Q: The target is a phage head spike fiber domain-containing protein from Lactobacillus: MRLFGGGEEFAKKKDVVNPNLFVGSKDFTGNWINMALVQQKDKYLDFTAICNVRPWNGIAQYIVVNKGDTFTASAYVKADAGFSFRWYVTLNADGEAGYKKVDVNPSSAAINGTGNWQKTSITFTVTGDSGAIKPRLEGDGSKSFWVAGMKLERGTVATPWCPAYSDYAMKSDLDALRAEIEQLKQK

The starting minibinder is: MKEETIEIHIKPHRTKKGKYVSAIVIREDGKRYKLRPIPVDDEEFDLEDAKKEAENEAKLFIKAMAGPDANIKIKLIDEDNYTDEDDDEEE

Here is the predicted structure of the unmutated complex.
């Protein structure tokens, strides 16, 4: 398990690395919506990258939130030069037509592909009643594009990717990792 | 931990804008969640495809809302026929 880069660099970035709320985002092994629509898989860095072409069917997880919460979602994307995509966040409030109870579903400005992997993010505040959100990347449906290393974190800054807490091994492995971190800090 | 029975109603419907499937999740406390409609496209994402995705999304919604340790029994109500609805159901 490689939760950290070089010891000294990780120690400096520990104060700026927020927890990842997307469980299983390294390999897309968590509870991902629209996973059956994935056309291809590949690798980018240590991530599984996935390819999806259908509009409105972006890969996402439901995350339970409270009104007023501020989040930053981030991911690596590879899309053809000239292809446009964007972040879109569906807010589902409690009650019968929960998806209609929010004033605006947050979205990013259109982002142009470059032909190469690029990191992108959106920061948003939940404006509706308590419920679940579904942050995702969407294209216009004309071409497929690749996504890897999805992260959702509280706050206004996209910090380096890390696994979700629940993605760590059993408690003994986590305790061993903490001891290693403390050793590196003392160097 | 008490078992909670949660209903998932898979409801095909149409408006003047098109055909859709919506999942409605009903919890034992009476709360109802109508999830965002999933469009049906007879050529690329037909009714059966949309129903399967609606059910999958509803199950994932329940897992998120109830939490990892919840004891949940799912009751699926799968409707066969489209019902007509007003356009204000779509965003």
């Amino acid at each position: 398990m490689r939760l950290f880069g070089g010891g000294e660099e990780f120690a400096k970035k520990k104060d700026v690395v927020n927890p990842n709320l997307f469980v299983g985002s390294k390999d897309f092994t968590g509870n991902w919506i629209n996973m059956a629509l994935v056309q291809q898989k590949d690798k980018y860095l240590d991530f599984t990258a996935i390819c999806n072409v259908r509009p409105w069917n972006g890969i996402a997880q439901y995350i339970v939130v409270n009104k007023g919460d501020t989040f930053t979602a981030s991911a690596y994307v590879k899309a053809d030069a000239g292809f446009s995509f964007r972040w879109y966040v569906t807010l589902n409030a409690d009650g019968e037509a929960g998806y209609k109870k929010v004033d605006v579903n947050p979205s990013s400005a259109a982002i142009n592909g470059t032909g190469n992997w690029q990191k992108t993010s959106i920061t948003f505040t939940v404006t509706g009643d308590s419920g679940a959100i579904k942050p995702r990347l969407e294209g216009d449906g004309s071409k497929s594009f690749w996504v890897a290393g999805m992260k959702l974190e509280r706050g206004t800054v996209a910090t380096p990717w890390c696994p979700a807490y629940s993605d760590y091994a059993m408690k003994s492995d986590l305790d061993a990792l903490r001891a290693e971190i403390e050793q590196l800090k003392q160097k | 931990m008490k078992e909670e029975t949660i209903e998932i109603h898979i409801k095909p419907h149409r408006t003047k804008k098109g055909k859709y499937v919506s999942a409605i999740v009903i919890r034992e406390d009476g709360k109802r969640y109508k999830l965002r409609p999933i469009p049906v496209d007879d050529e690329e994402f037909d009714l059966e495809d949309a129903k399967k995705e609606a059910e999958n999304e509803a199950k994932l919604f329940i897992k998120a809302m109830a939490g990892p340790d919840a004891n949940i029994k799912i009751k699926l109500i799968d409707e066969d026929n489209y019902t007509d609805e007003d356009d204000d159901e779509e965003e």

Where do they meet?

A: The target site is mostly loops, bearing N31, I33, N34, R54, Y62, E96 and K134, with L37 and Y99 in helices and R136 on a strand. The binder covers it with its first helix, third strand and loops. Every structure and binding outcome here is computed, and none is measured. Each candidate is compared with the reference, the best design so far.

Q: Binder K34, on the third strand, grazes target E96, G98 and Y99, while binder F61, on the helix, rests against target Y62. Is K34L+F61S predicted to bind more weakly or more strongly?

A: Far more weakly, the prediction says. No reliable binding arrangement emerges. Losing the lysine's charge or the aromatic packing could be responsible, but the pair cannot separate them.

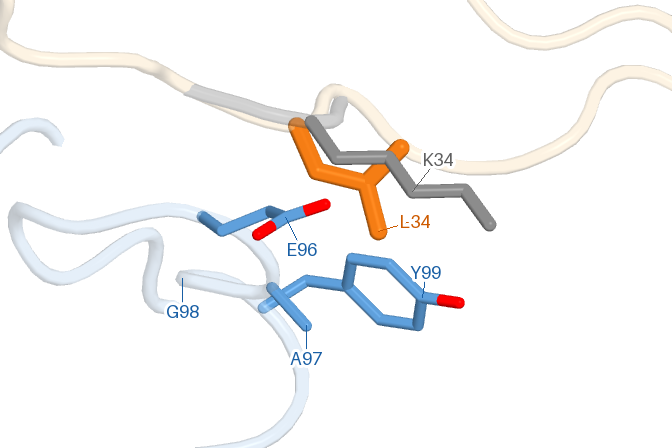
K34L, overlaid on the earlier pose near target E96, G98 and Y99, with the old side chain gray, the new one orange and target residues blue. Each close-up shows one of several predicted models, with close polar atoms joined by dashes; the description keeps to bonds found in a majority of the models.

Q: In the binder's loops, F45 lies against target L37 and R54, and E89 brushes target Y99. Can F45Y+E89Y be regarded as beneficial?

A: No, it is predicted to be detrimental. Binder Y89 packs against target Y99, but Y45 keeps only target R54, and binder E53 stops packing against target N34. Those losses may outweigh the gain.

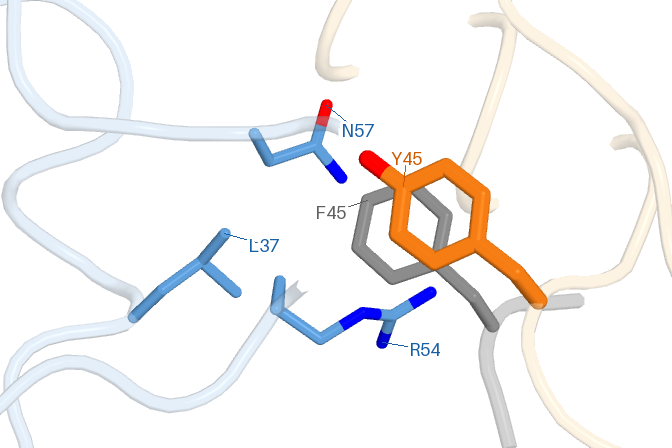
F45Y with target L37, R54 and N57.

Q: How does F61L, replacing the binder ring that meets target Y62, compare with the reference?

A: It probably matches it, and is not kept. Leucine still contacts target Y62, although binder E53 loses its packing on target N34. A sizeable hydrophobic side chain seems sufficient here, aromatic or not.

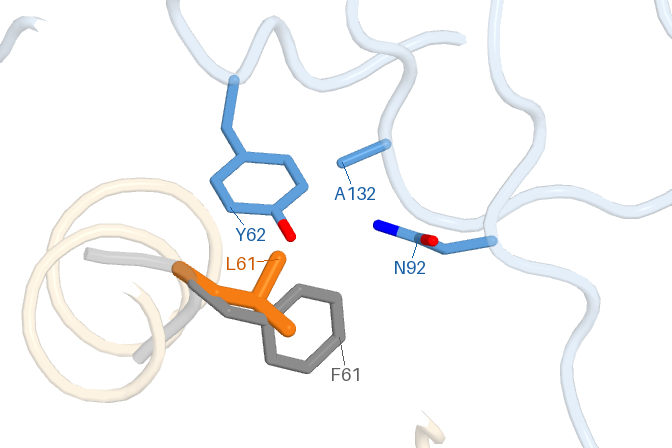
F61L with target Y62, N92 and A132.

Q: Binder loop residue E44 forms a salt bridge with target R54. Is predicted binding diminished by E44D?

A: No, predicted binding is about the same, and E44 stays. The shorter aspartate hardly reaches target R54, suggesting that this bridge contributes little.

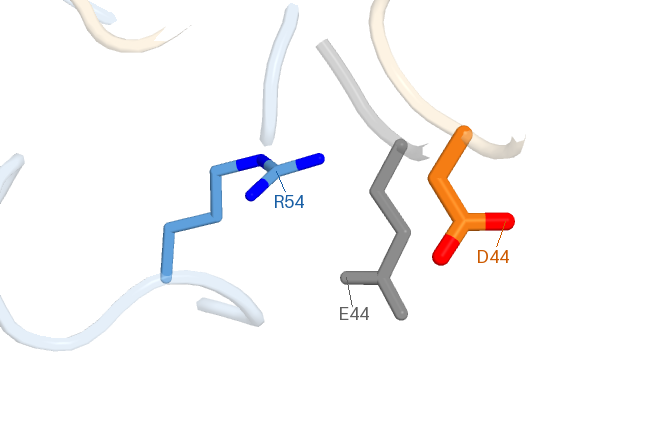
E44D with target R54.

Q: Would K34S, removing the binder lysine that skims target E96, G98 and Y99, tighten or loosen the modelled grip?

A: Loosen it greatly, in the model, leaving no dependable pose. Such light contacts do not explain so large an effect. The lysine's length or its charge near target E96 may matter.

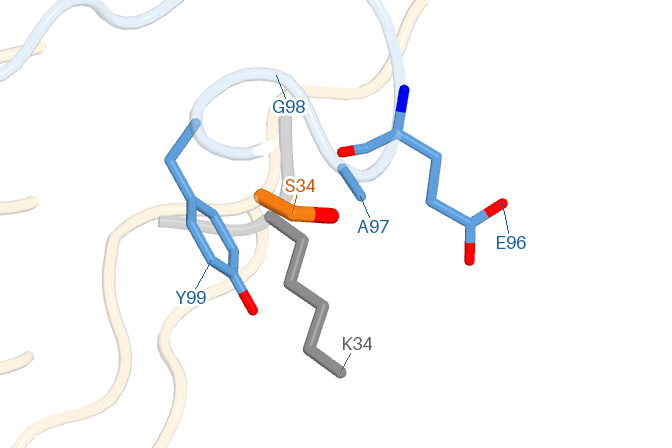
K34S, overlaid on the earlier pose near target E96, G98 and Y99.

Q: Binder A64, on the helix, sits against target Y62. Is A64L expected to bind more weakly or more strongly?

A: Much more weakly, by prediction. The complex no longer has a convincing arrangement. Alanine probably lets the helix approach closely, and a larger side chain may not fit in that pose.

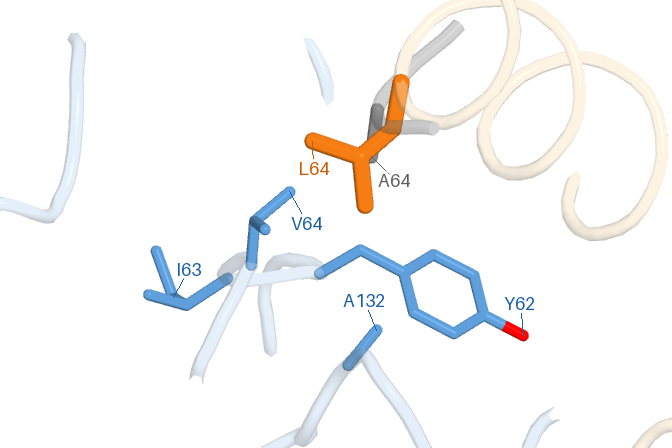
A64L with target Y62, V64 and A132.

Q: Is F61A, which trims the binder's ring beside target Y62 to a methyl group, beneficial?

A: No, it is predicted to be severely detrimental, with no trustworthy pose. Since leucine is tolerated, the likely problem is lost hydrophobic bulk, which also fits the earlier serine candidate.

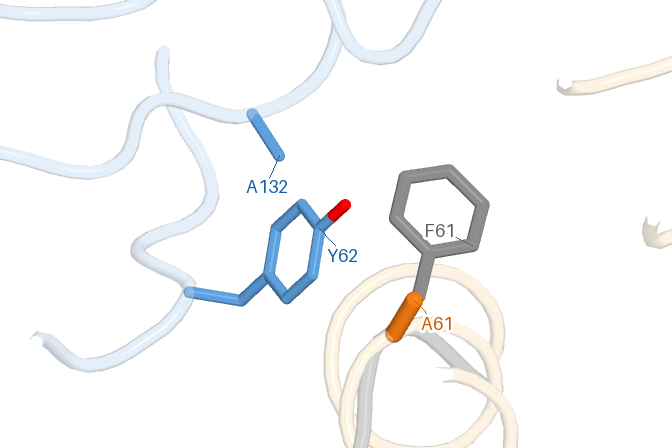
F61A with target Y62 and A132.

Q: Binder F45 touches target L37 and R54, and the binder's helix residue L60 nestles against target N31 and I33. How does F45Y+L60F compare?

A: It probably underperforms the reference by a wide margin. The model cannot place it with confidence. A ring at binder position 60 may crowd the target loop, but F45Y also appears in another weaker candidate, so the blame is unresolved.

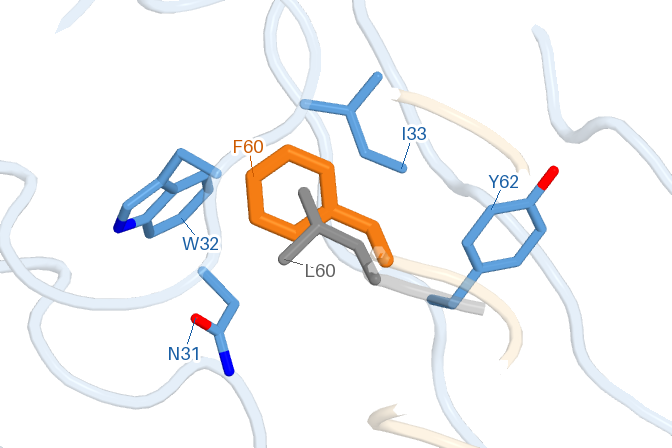
L60F with target N31, W32, I33 and Y62.

Q: On the binder's helix, E53 packs against target N34 and hydrogen-bonds to its backbone, while K63 leans on target N31. Is computed binding diminished by E53D+K63R?

A: Yes, sharply, as computed. Binder R63 adds a hydrogen bond to target N31, but D53 only grazes target N34, and binder R36 comes near the like-charged target K134. Aspartate may be too short for the backbone bond, though neither substitution is isolated.

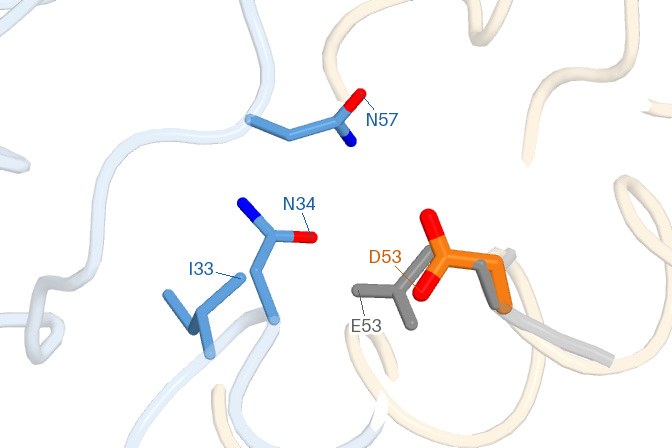
E53D with target I33, N34 and N57.

Q: Binder A64 contacts target Y62, and binder E91, at the chain's end, contacts target Y99. Would A64Y+E91R tighten or loosen the predicted grip?

A: It is expected to loosen it. The binder shifts, and its Y64 meets target Y62, V64, G131 and A132 and hydrogen-bonds to the target S130 backbone. Binder R91 packs against target Y88 and pairs with target E138, while binder Y20 and L60 gain target W56 and Y62, respectively. Bulk at position 64 may force a move that these added contacts do not repay.

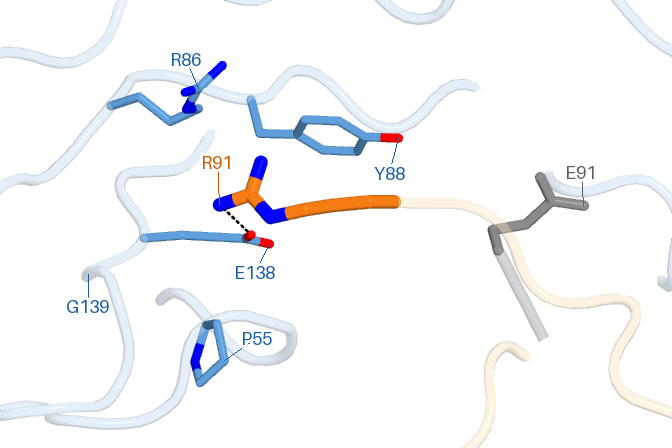
E91R with target R86, Y88 and E138, the old binder overlaid on the new pose.

Q: Binder loop residue R36 lies against target Y99 and near target R136, and binder E89 brushes target Y99. Is R36H+E89D predicted to bind more weakly or more strongly?

A: More strongly, as modelled, and it becomes the reference. Binder H36 lightly touches target Y99, K134 and R136, D89 still brushes target Y99, and binder Y33 gains packing on target A93. A mostly neutral histidine plausibly eases repulsion from target R136, but E89D may contribute too.

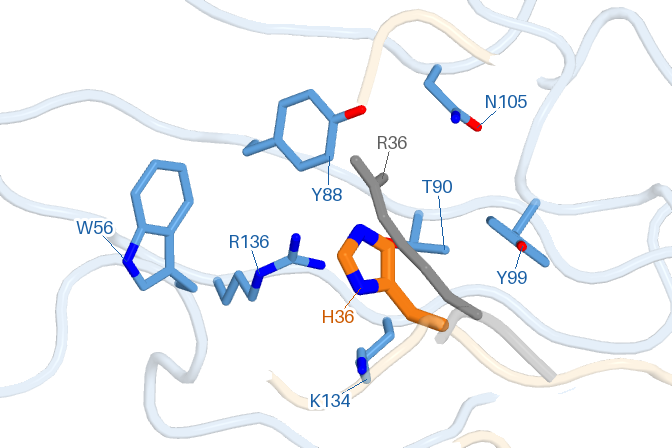
R36H with target W56, Y99, K134 and R136.

Q: Binder L60 sits against target N31 and I33. Can L60V be regarded as beneficial?

A: No, the modelled harm is large. Valine touches the same target residues, so the contacts alone do not explain it. Being shorter and less suited to helices, it may fill the space less well.

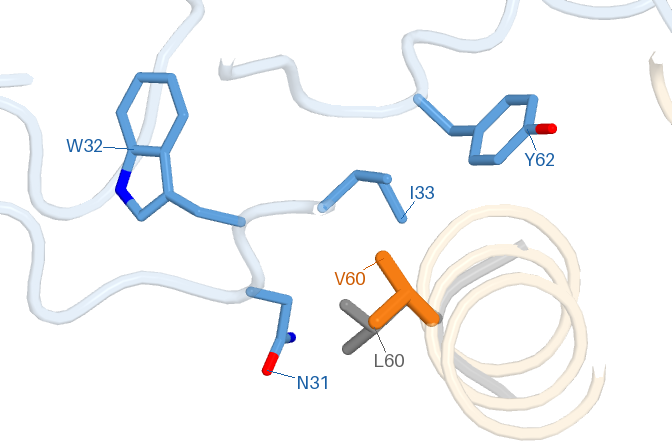
L60V with target N31, W32, I33 and Y62.

Q: In the current reference, binder E44 has no stable target contact, and binder F61 meets target Y62 and A132. How does E44A+F61R compare?

A: It probably falls far below the reference. Binder A44 grazes target R54. Binder R61 keeps target Y62 and forms a salt bridge with target D94, but loses target A132. A charge in this hydrophobic spot is the likelier culprit, though it is not isolated.

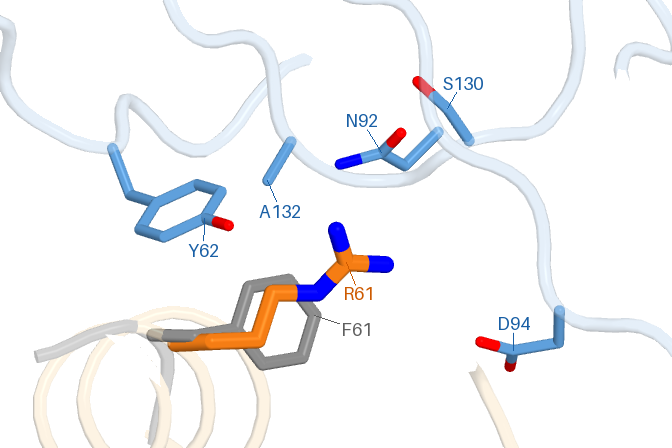
F61R with target Y62, D94 and A132.

Q: With binder E44 making no lasting contact and binder L60 against target N31 and I33, is modelled binding diminished by E44Q+L60N?

A: Yes, predicted binding drops steeply. Binder Q44 skims target R54, and N60 retains both of leucine's neighbours. A polar amide probably suits target I33 poorly, although E44Q could share the cost.

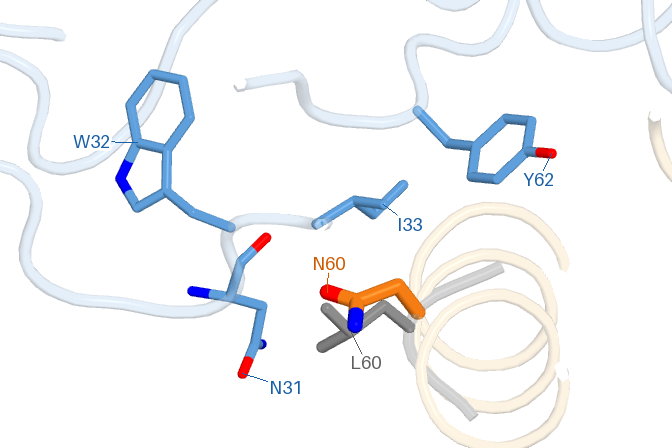
L60N with target N31, W32, I33 and Y62.

Q: Binder K34 now packs against target Y99, and binder L60 against target N31 and I33. Would K34F+L60G tighten or loosen the computed grip?

A: Loosen it drastically, by prediction, with no credible pose. Glycine removes the packing and may destabilize the helix, while phenylalanine removes the lysine's charge. Either could suffice, since single substitutions at both positions already fare badly.

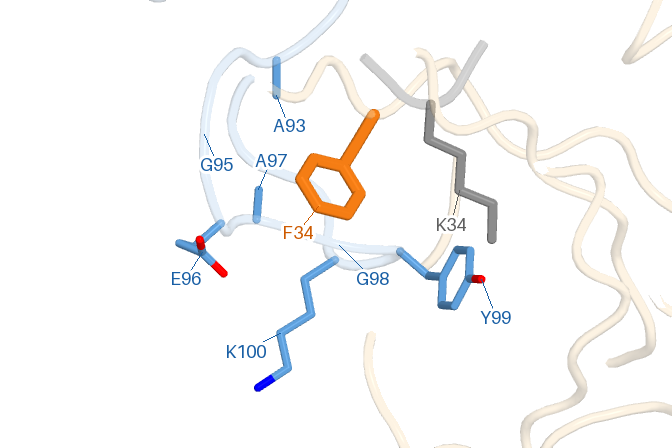
K34F with target E96, G98, Y99 and K100.

Q: Binder E53 hydrogen-bonds to the target N34 backbone. One helical turn on, binder E57 packs against target I33 and Y62, hydrogen-bonds to that tyrosine and forms a salt bridge with target K134. Is E53T+E57M expected to bind more weakly or more strongly?

A: Far more weakly, according to the prediction. No well-defined complex is found. Threonine lacks glutamate's reach and methionine cannot replace its polar bonds, so both may contribute.

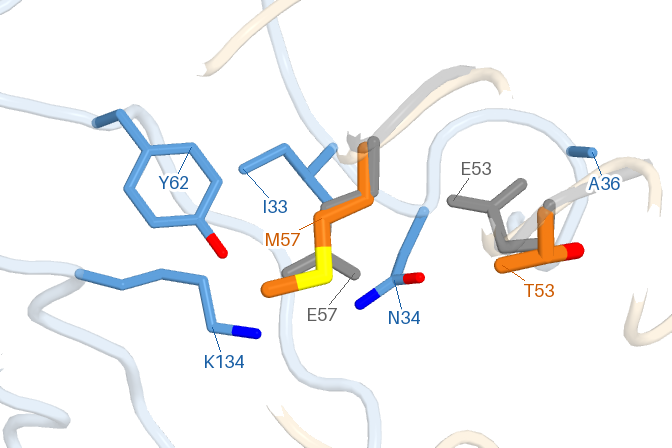
E53T and E57M, overlaid on the earlier pose near target I33, N34, Y62 and K134.

Q: Binder I24, on the second strand, has no consistent target contact. Can I24T be regarded as beneficial?

A: Yes, it is predicted to be beneficial, and it becomes the reference. Threonine makes no consistent target contact either, so direct contacts cannot explain the gain. It suits strands and might subtly alter how the binder presents its surface.

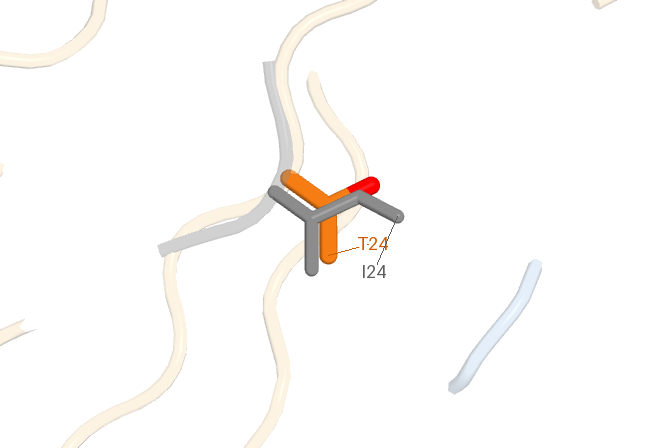
I24T, with no target residue close enough to be drawn.

Q: Which design is best overall?

A: The one carrying I24T+R36H+E89D: MKEETIEIHIKPHRTKKGKYVSATVIREDGKRYKLHPIPVDDEEFDLEDAKKEAENEAKLFIKAMAGPDANIKIKLIDEDNYTDEDDDDEE

Its predicted binding is far better than the starting design's, and its interface is modelled with confidence. Alongside the helix contacts, binder K31, R32, Y33 and L35 follow the target loop from N92 to G95, with R32 making backbone hydrogen bonds. Binder H36 packs against target W56 and Y99, while binder P37 meets target Y99 and binder P39 meets target W56.

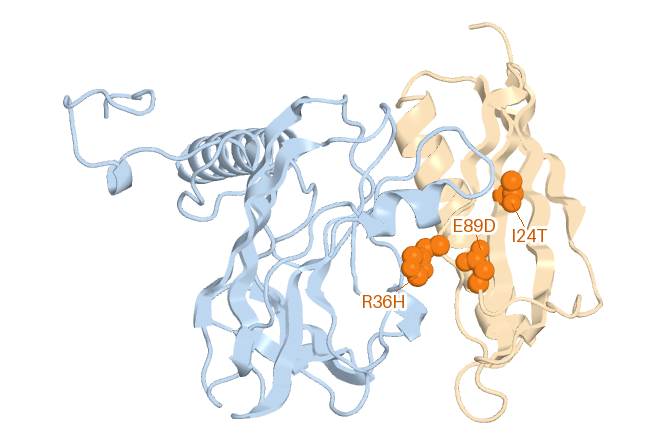
The final complex, with the target pale blue, the binder pale orange and side chains that differ from the start as orange spheres.

Q: What does this target want from a binder?

A: The predictions favor a closely fitted helix. On the binder, that means leucine at 60 against target N31 and I33, a large hydrophobic residue such as phenylalanine or leucine at 61, and a small alanine at 64, both beside target Y62. They also favor keeping binder glutamates 53 and 57, for the target N34 backbone and for target Y62 and K134, though these are changed only in pairs.

Beyond the helix, they favor binder lysine 34 and threonine 24, for reasons the contacts leave unclear, and histidine 36 together with aspartate 89. More tentatively, they favor phenylalanine at binder position 45 against target L37, while position 44 tolerates aspartate.

They argue against shrinking binder residue 60, cutting 61 down to a small side chain, enlarging 64, and probably against polar groups at 60 or 61 and positive charge beside target R136. Extra hydrogen bonds or salt bridges do not ensure better predicted binding when the helix's existing fit is disturbed.